An antibody Fv against the small subunit of exodeoxyribonuclease 7

A lysine stood out among the glutamates of the mostly helical site addressed here, on the exodeoxyribonuclease 7 small subunit of Candidatus Acetothermia bacterium. In the starting antibody Fv, it met both an acidic side chain and an aromatic ring. All structures and effects described here were predicted by computation, and none was measured in an experiment.

Target sequence: MKIDEGLKQLEEITKRLEDENIPLEEAIELFEKGITIAAAIKESLDQAKLKVKQVLEKADGTFELSDFDLSQ

Starting Fv: VH: EVKLVESGGGLVKPGGSLKLSCAASGFDIKFFDMSWVRQTADKRLEWVASIYFSEEKDYSGSVKGRFTISRDIARNILYLQMSSLRSEDTAMYYCARERVLRGLFYYWGQGTLVTVSA VL: DVVVTQTPLSLPVSLGDQASISCRSSQSLLDSNGINLLEWYLQKPGQSPKLLIYKGSNRASGVPDRFSGSGSGTDFTLKISRVEAEDLGVYYCFQHHQLPFTFGGGTKLEIK

Backbone model:
Amino acid sequence: MKIDEGLKQLEEITKRLEDENIPLEEAIELFEKGITIAAAIKESLDQAKLKVKQVLEKADGTFELSDFDLSQ
Amino acid sequence: EVKLVESGGGLVKPGGSLKLSCAASGFDIKFFDMSWVRQTADKRLEWVASIYFSEEKDYSGSVKGRFTISRDIARNILYLQMSSLRSEDTAMYYCARERVLRGLFYYWGQGTLVTVSA
Amino acid sequence: DVVVTQTPLSLPVSLGDQASISCRSSQSLLDSNGINLLEWYLQKPGQSPKLLIYKGSNRASGVPDRFSGSGSGTDFTLKISRVEAEDLGVYYCFQHHQLPFTFGGGTKLEIK
């Protein structure tokens, strides 16, 4: 799930849940949807953090090798 | 209470057009995925189209380019605009709403019959 | 397309019997969270389809506990422990793991 789209959907759900006239059944279902979206956002963030760490580890290794090569 | 009521079915000639409506009550359609599902005379069910909370739309290959799913949020109505109708499109058309998961058709209407015949 | 194949196509039973319906998918229906995107619907004569079982094994609201869903991935089973007259109709499995969303061909449960 795209994180920015998920955050937008979560914001819209939250605004709907603040409506004093929302039917209870709808509110329960939207709360369930919101929890699901939040979990998907968290998973996407965790995967993005893992990818950034992997890139930095490769760049750190490449940087050390590149510094050595550049001095040649 | 969630309620879905389809209307607009009828008899139409091949090549013709028809617009189906699904009046929704008990929830705001803006926040839920909604779909059209059809049932042919042999009782087979076929997913037709969906419109999502994200406003993206998907269509089955059999209707893509001929049918348009849309909605009027202010009136809480889902639509299916059908064009270039074929005899294969003869079916009972159901409106359905998801719960939490995309494609999980939790609520169904009573259906509206479309007959495409010369 | 993902094909879901139901067996049997017709299931004659006596009231009180156990009934079992199989749904087999051409591809795994597990999503990335381990959730089976497979539903069972019942359509009683003259009615629209109604959700019976969702996510492979969860009963929808108001569904009696004599109905149970099991299986995972590609193989799913719906069981009715003691068939009652109100259970008669056509049962469909449905996958929404991939577009296009697809239904099984249906299983007609009827009194022998």
């Amino acid at each position: 799930m795209k994180i920015d789209e998920g955050l937008k959907q979560l914001e819209e759900i939250t605004k709907r849940l603040e409506d004093e006239n929302i039917p209870l059944e709808e509110a329960i279902e939207l709360f369930e949807k919101g929890i699901t979206i939040a979990a998907a956002i968290k998973e996407s963030l965790d995967q993005a953090k893992l990818k950034v760490k992997q890139v930095l580890e490769k760049a750190d290794g490449t940087f050390e090798l590149s510094d050595f090569d550049l001095s040649q | 209470e969630v309620k879905l009521v389809e209307s607009g079915g009828g008899l139409v000639k091949p090549g013709g057009s028809l617009k189906l409506s699904c009046a929704a009550s008990g929830f705001d359609i803006k926040f839920f995925d909604m779909s059209w599902v059809r049932q042919t005379a042999d009782k087979r069910l076929e997913w037709v189209a969906s419109i999502y909370f994200s406003e993206e739309k998907d269509y089955s290959g059999s209707v893509k380019g001929r049918f348009t799913i849309s909605r009027d949020i202010a009136r809480n109505i889902l639509y299916l605009q059908m064009s270039s109708l074929r005899s294969e499109d003869t079916a009972m058309y159901y409106c359905a709403r998801e719960r939490v998961l995309r494609g999980l058709f939790y609520y169904w209407g009573q259906g509206t019959l479309v007959t495409v015949s010369a | 397309d993902v094909v879901v194949t139901q067996t049997p196509l017709s299931l004659p039973v006596s009231l009180g019997d156990q009934a079992s319906i199989s749904c087999r998918s051409s591809q795994s229906l597990l999503d990335s969270n381990g959730i089976n995107l497979l539903e069972w619907y019942l359509q009683k004569p003259g009615q629209s389809p109604k959700l019976l079982i969702y996510k492979g094994s969860n009963r929808a609201s108001g569904v009696p506990d004599r109905f149970s869903g099991s299986g995972s991935g590609t193989d799913f089973t719906l069981k009715i422990s003691r068939v009652e007259a109100e259970d008669l109709g056509v049962y469909y499995c449905f996958q929404h793991h991939q577009l296009p969303f697809t239904f099984g061909g249906g299983t007609k449960l009827e009194i022998k």

Residues were numbered sequentially along each chain, rather than by an antibody scheme. Binder residues are marked VH or VL, and unmarked residues, such as that lysine, K33, belong to the target. A script chose the swaps, and each step was built on and compared with the reference, the best design up to that point.

The first step combined VH G26F, F27L and F31H in CDR-H1, and brought a large predicted loss. VH G26 had only grazed P23 and E26, but VH F27 had rested against E26 and VH F31 against E12, R16 and L30. The variant could not be placed reliably on the target, and no swap could be singled out.

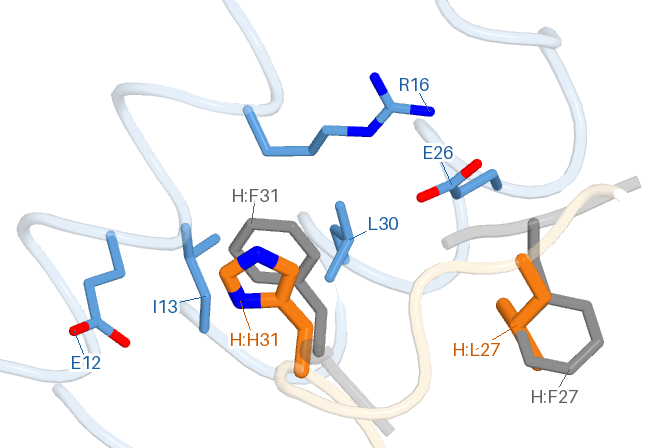
VH F31H and F27L with target E12, I13, R16, E26 and L30, with old side chains in gray, new ones in orange and target residues in blue. Here and below, any dashes link polar atoms that lie close in one sampled model; the text counts only contacts that most of the models share.

With VH F27K, F31E and F32V, computed binding went down sharply, and no dependable complex emerged. Three rings were removed at once, including VH F32, which had covered E26, E29 and L30. Charged or small replacements probably shielded the leucine and the neighbouring hydrocarbon stems poorly.

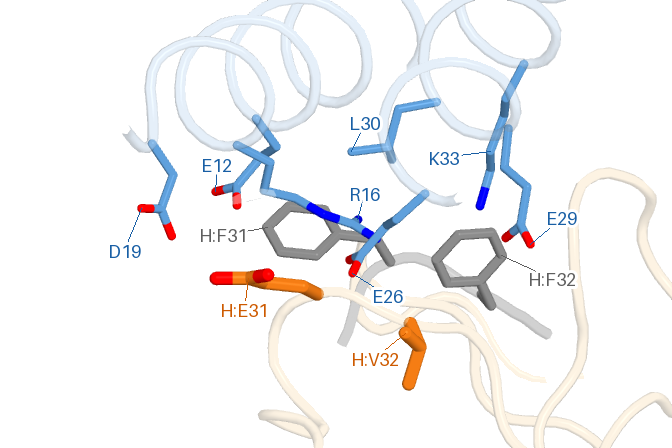
VH F31E and F32V with target E12, R16, E26, E29 and L30.

VH F53L, in CDR-H2, was predicted to bind much more weakly. The phenylalanine had spanned Q9, E12, I13 and K33, whereas leucine reached only Q9 and K33. Both are hydrophobic, so the ring's breadth seemed to matter.

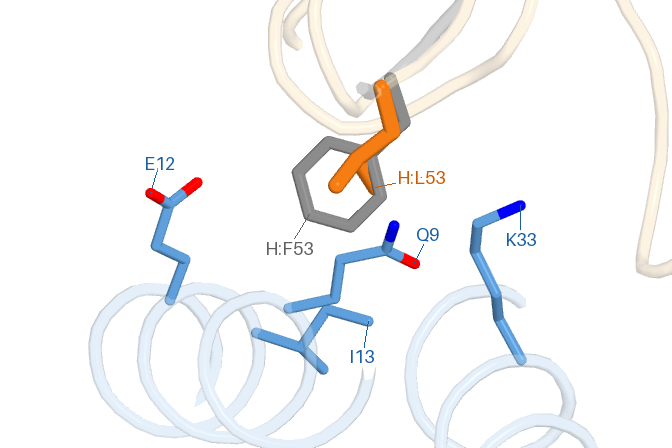
VH F53L with target Q9, E12, I13 and K33.

Together, VH F27L, S54T and Y107R were expected to reduce affinity greatly. VH S54 had been marginal, near E5 and Q9, while VH Y107 in CDR-H3 had lain against E29 and hydrogen-bonded to it and to E25. Arginine might seem suited to those glutamates, but the binding geometry became too uncertain to tell.

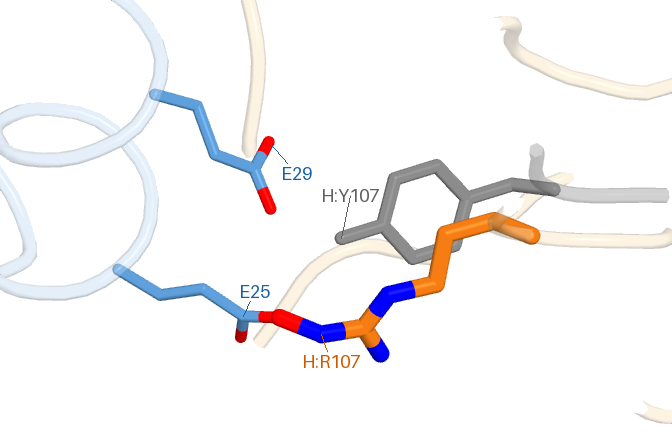
VH Y107R with target E25 and E29.

VH D28N, F32L and S54A gave a large predicted loss and an unresolved binding mode. VH D28 had made a backbone hydrogen bond to E26, which asparagine could in principle keep. The missing VH F32 ring was a likelier cause, though it was not isolated here.

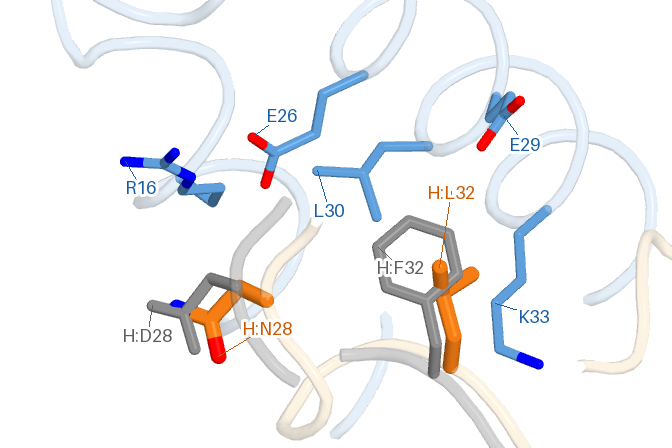
VH F32L and D28N with target R16, E26, E29, L30 and K33.

After VH Y107G alone, computed binding fell steeply, leaving no trustworthy complex. Glycine offered nothing in place of the tyrosine's contacts with E25 and E29, and may also have loosened the base of the loop.

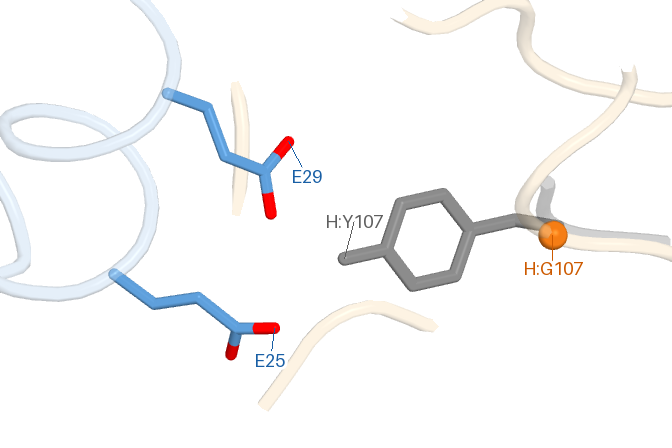
VH Y107G with target E25 and E29.

The variant with VH F27H, F31R and Y107K was predicted to bind far more weakly. Polar or basic groups replaced the rings that had met E26, L30 and E29, and its position on the target was uncertain. Adding positive charge against an acidic surface was apparently not enough.

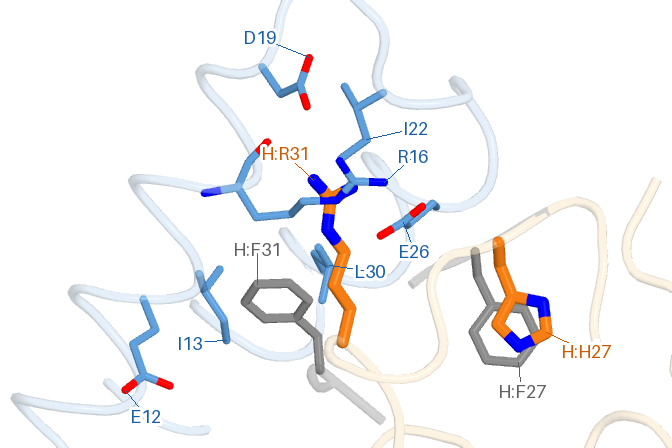
VH F31R and F27H, laid onto the earlier design's pose, with target E12, R16, E26 and L30.

VH F32V by itself was expected to reduce affinity severely, and the Fv could not be positioned with confidence. Valine was presumably too short to cover E26, E29 and L30 as the ring had done.

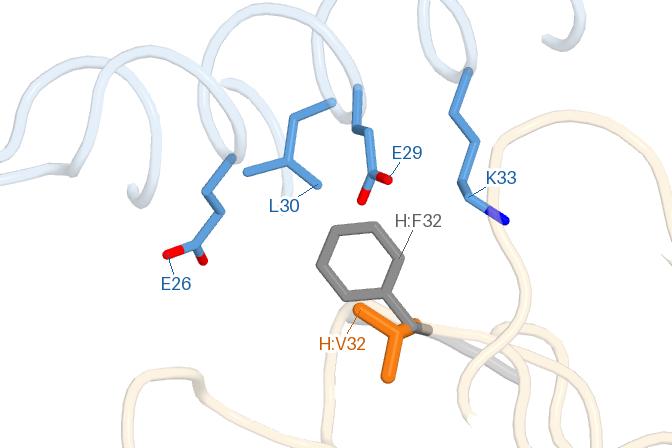
VH F32V with target E26, E29, L30 and K33.

The single swap VH F31H produced a large predicted loss. Histidine kept the contact with R16 but gave up E12 and L30. VH F53 also parted from I13 and K33, and VH E56 came close to the like-charged E5. A smaller, more polar ring thus appeared to unsettle the surrounding interface as well.

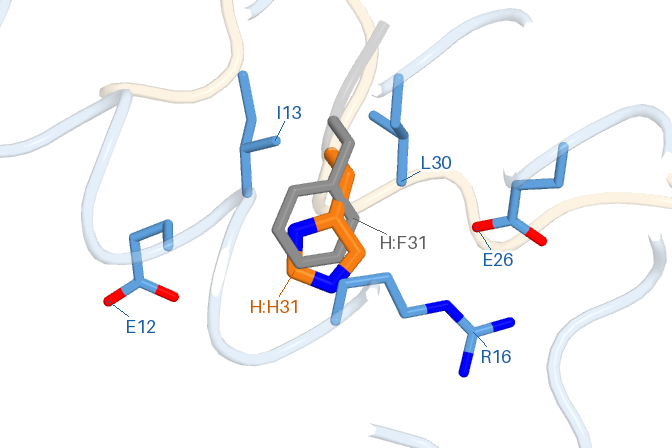
VH F31H with target E12, I13, R16, E26 and L30.

VH K30Y, in CDR-H1, was predicted to bind more tightly and became the reference. The lysine had merely brushed E12, whereas tyrosine lay against it and formed a hydrogen bond. A rigid ring with a hydroxyl probably engaged this glutamate better than a flexible charge did.

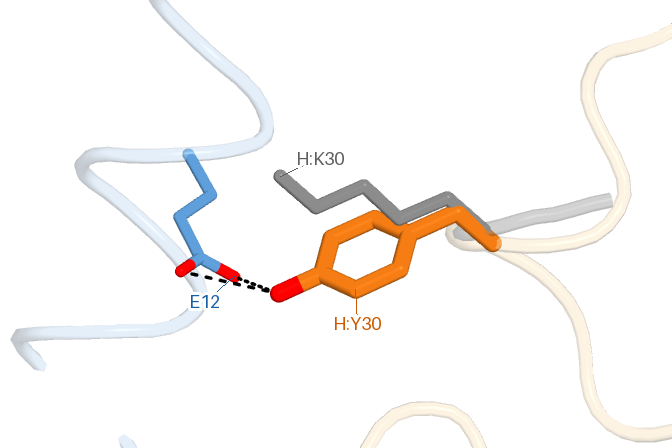
VH K30Y with target E12.

With VH Y107L, computed binding dropped markedly, and no credible complex was obtained. Leucine preserved some bulk, but its side chain could not hydrogen-bond to E25 or E29, which suggested that a purely hydrophobic substitute was inadequate.

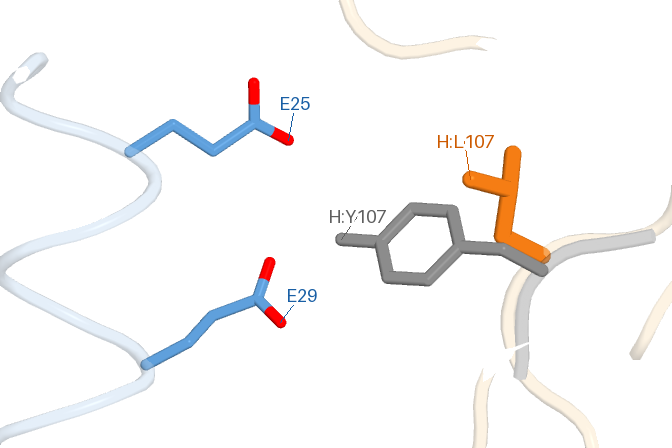
VH Y107L with target E25 and E29.

VH Y30K and V100I with VL N33K led to a predicted loss. The restored VH K30 again scarcely reached E12, and VH I100 lost the valine's contacts with E32 and T36. VH R99 gave up its salt bridge to E32 and VH Y107 its hold on E29, while VL K33, in CDR-L1, only skimmed E43. Undoing the preceding gain probably contributed.

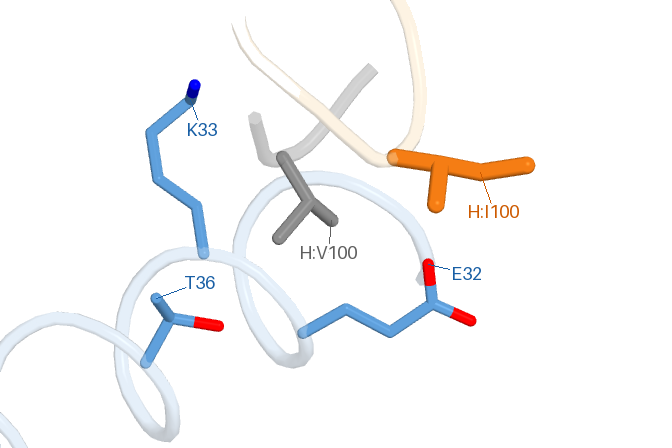
VH V100I with target E32, K33 and T36.

VH V100T and R102Y with VL N33K were expected to enhance affinity, and all three passed into the reference. Threonine, shaped like valine but bearing a hydroxyl, stayed against T36 and both touched and hydrogen-bonded to target K33. VL K33 now formed a salt bridge with E43, and VH L101 settled against E32. VH Y102 just reached E32, where the arginine had made no lasting contact. The credit could not be divided among the swaps.

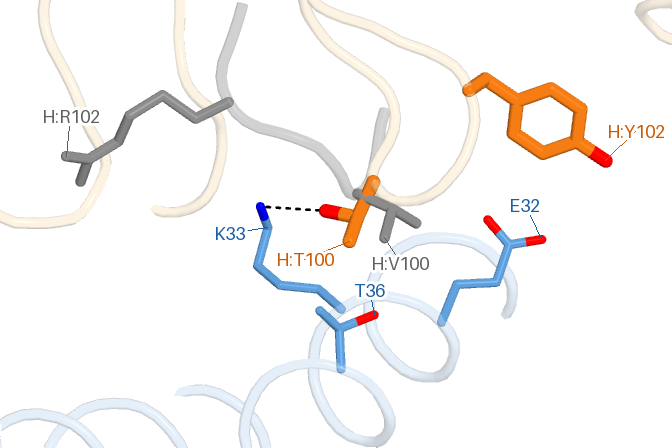
VH V100T and R102Y with target E32, K33 and T36.

VH F27K, F31T and E98D sent computed binding far down, with no reliable placement. Besides removing the ring beside E26, the step took away VH F31, which by then also covered I13. It also shortened the acid that had paired with target K33, possibly straining that salt bridge.

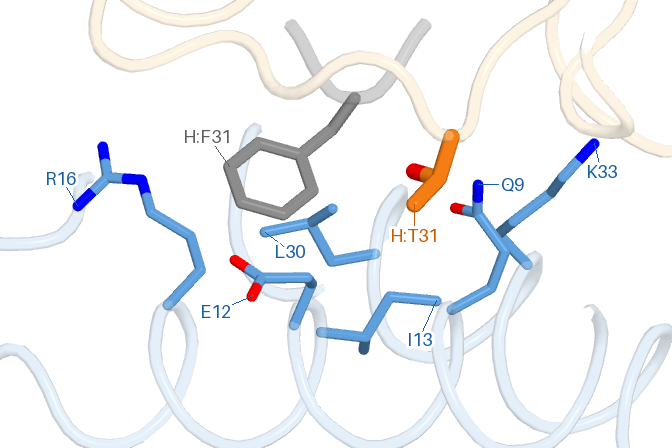
VH F31T with target E12, I13, R16 and L30.

VH D28Q, R97K and Y107K gave a predicted gain and were carried forward together. VH Q28 kept the backbone hydrogen bond to E26 and reached R16, VH K97 preserved the salt bridge to E29, and framework VH V2 met E25. However, VH K107 made no persistent contact, and VH R99 lost its salt bridge to E29. The contacts did not explain why the tyrosine was dispensable here after the earlier losses at that position.

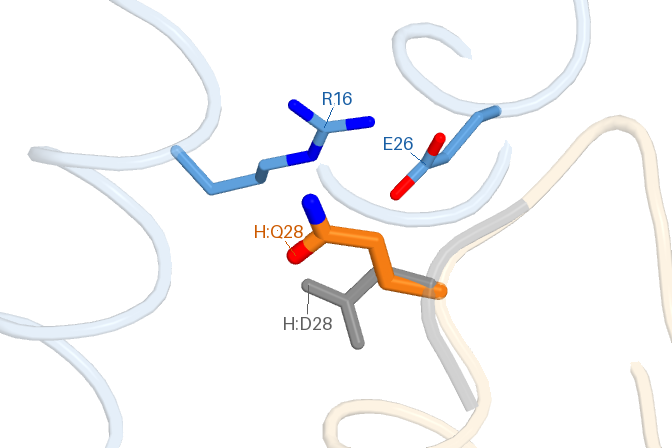
VH D28Q with target R16 and E26.

VH K57I and L101H with VL H96F left computed binding essentially unchanged, so the reference was retained. VH H101 traded the leucine's contact with E32 for a hydrogen bond to T36, perhaps an even exchange. The other two positions, in CDR-H2 and CDR-L3, had no stable contact with the target before or after.

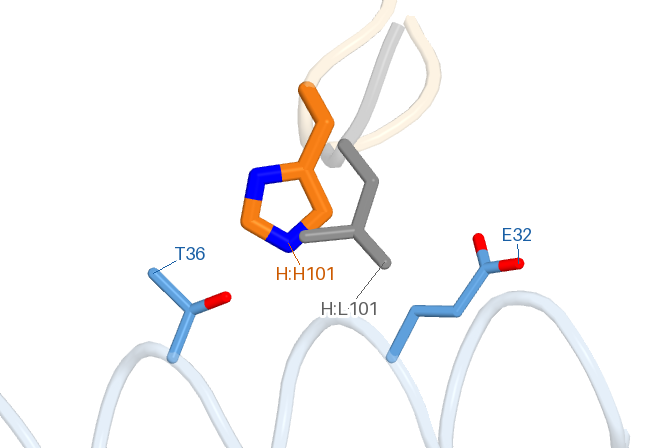
VH L101H with target E32 and T36.

VH F53L, applied to this reference, was predicted to bind more weakly. Leucine retained Q9 but lost I13 and K33, VH F32 withdrew from E26 and K33, and VH T100 lost its hydrogen bond. New salt bridges, from VH D33 to target K33 and from VH R99 to E29, apparently did not compensate for the lost contacts.

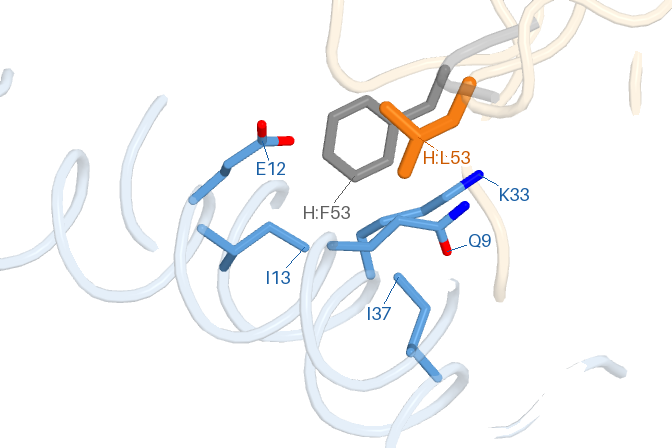
VH F53L with target Q9, E12, I13 and K33.

VH Q28K, F31W and T100Y were expected to reduce affinity greatly, and the modelled complex became unreliable. Lysine could have repelled R16, tryptophan could have crowded I13 and L30, and tyrosine could have been too large beside K33 and T36. These explanations could not be separated.

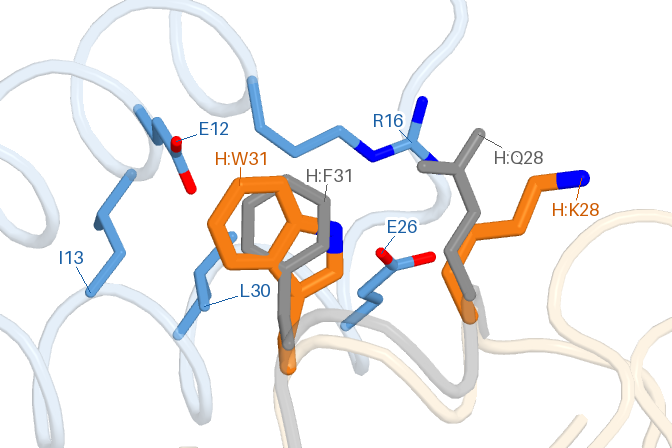
VH F31W and Q28K with target E12, I13, R16, E26 and L30.

The best design overall carried VH D28Q, K30Y, R97K, V100T, R102Y and Y107K with VL N33K. It had a confidently modelled interface and was predicted to bind far more tightly than the starting Fv.

Final Fv: VH: EVKLVESGGGLVKPGGSLKLSCAASGFQIYFFDMSWVRQTADKRLEWVASIYFSEEKDYSGSVKGRFTISRDIARNILYLQMSSLRSEDTAMYYCAKERTLYGLFYKWGQGTLVTVSA VL: DVVVTQTPLSLPVSLGDQASISCRSSQSLLDSKGINLLEWYLQKPGQSPKLLIYKGSNRASGVPDRFSGSGSGTDFTLKISRVEAEDLGVYYCFQHHQLPFTFGGGTKLEIK

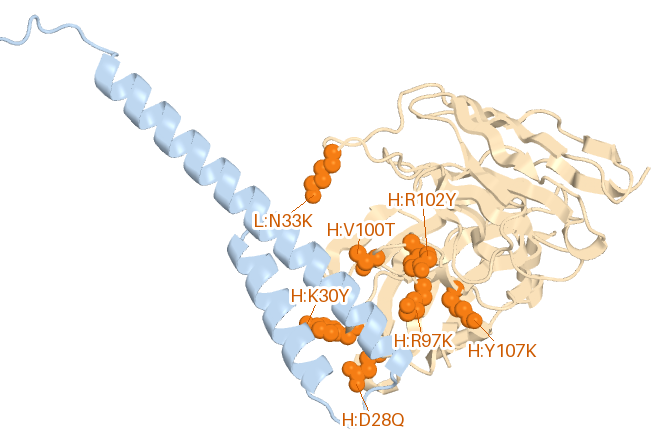
The whole final complex, with the target in pale blue, the binder in pale orange and side chains that differ from the start as orange spheres.

The predictions favored an aromatic core, with phenylalanines at VH 31, 32 and 53 covering I13, L30 and the stems of nearby charged residues. Around it, they favored tyrosine at VH 30 for E12, the only gain traced to a single swap. The best design also met target K33 with glutamate at VH 98 and threonine at VH 100, E26 and R16 with VH F27 and Q28, and E29, E32 and E43 with basic side chains at VH 97, VH 99 and VL 33. None of those positions was varied alone.

The changes to avoid, on these predictions, were smaller or more polar replacements for the core rings and, less certainly, bulkier residues at VH 31 or 100. Tyrosine at VH 107 was better kept than swapped alone for glycine or leucine, although lysine was accepted alongside VH Q28 and K97. Despite the site's acidity, positive charge was favored where it found a glutamate partner, and did not appear to substitute for aromatic packing in the core.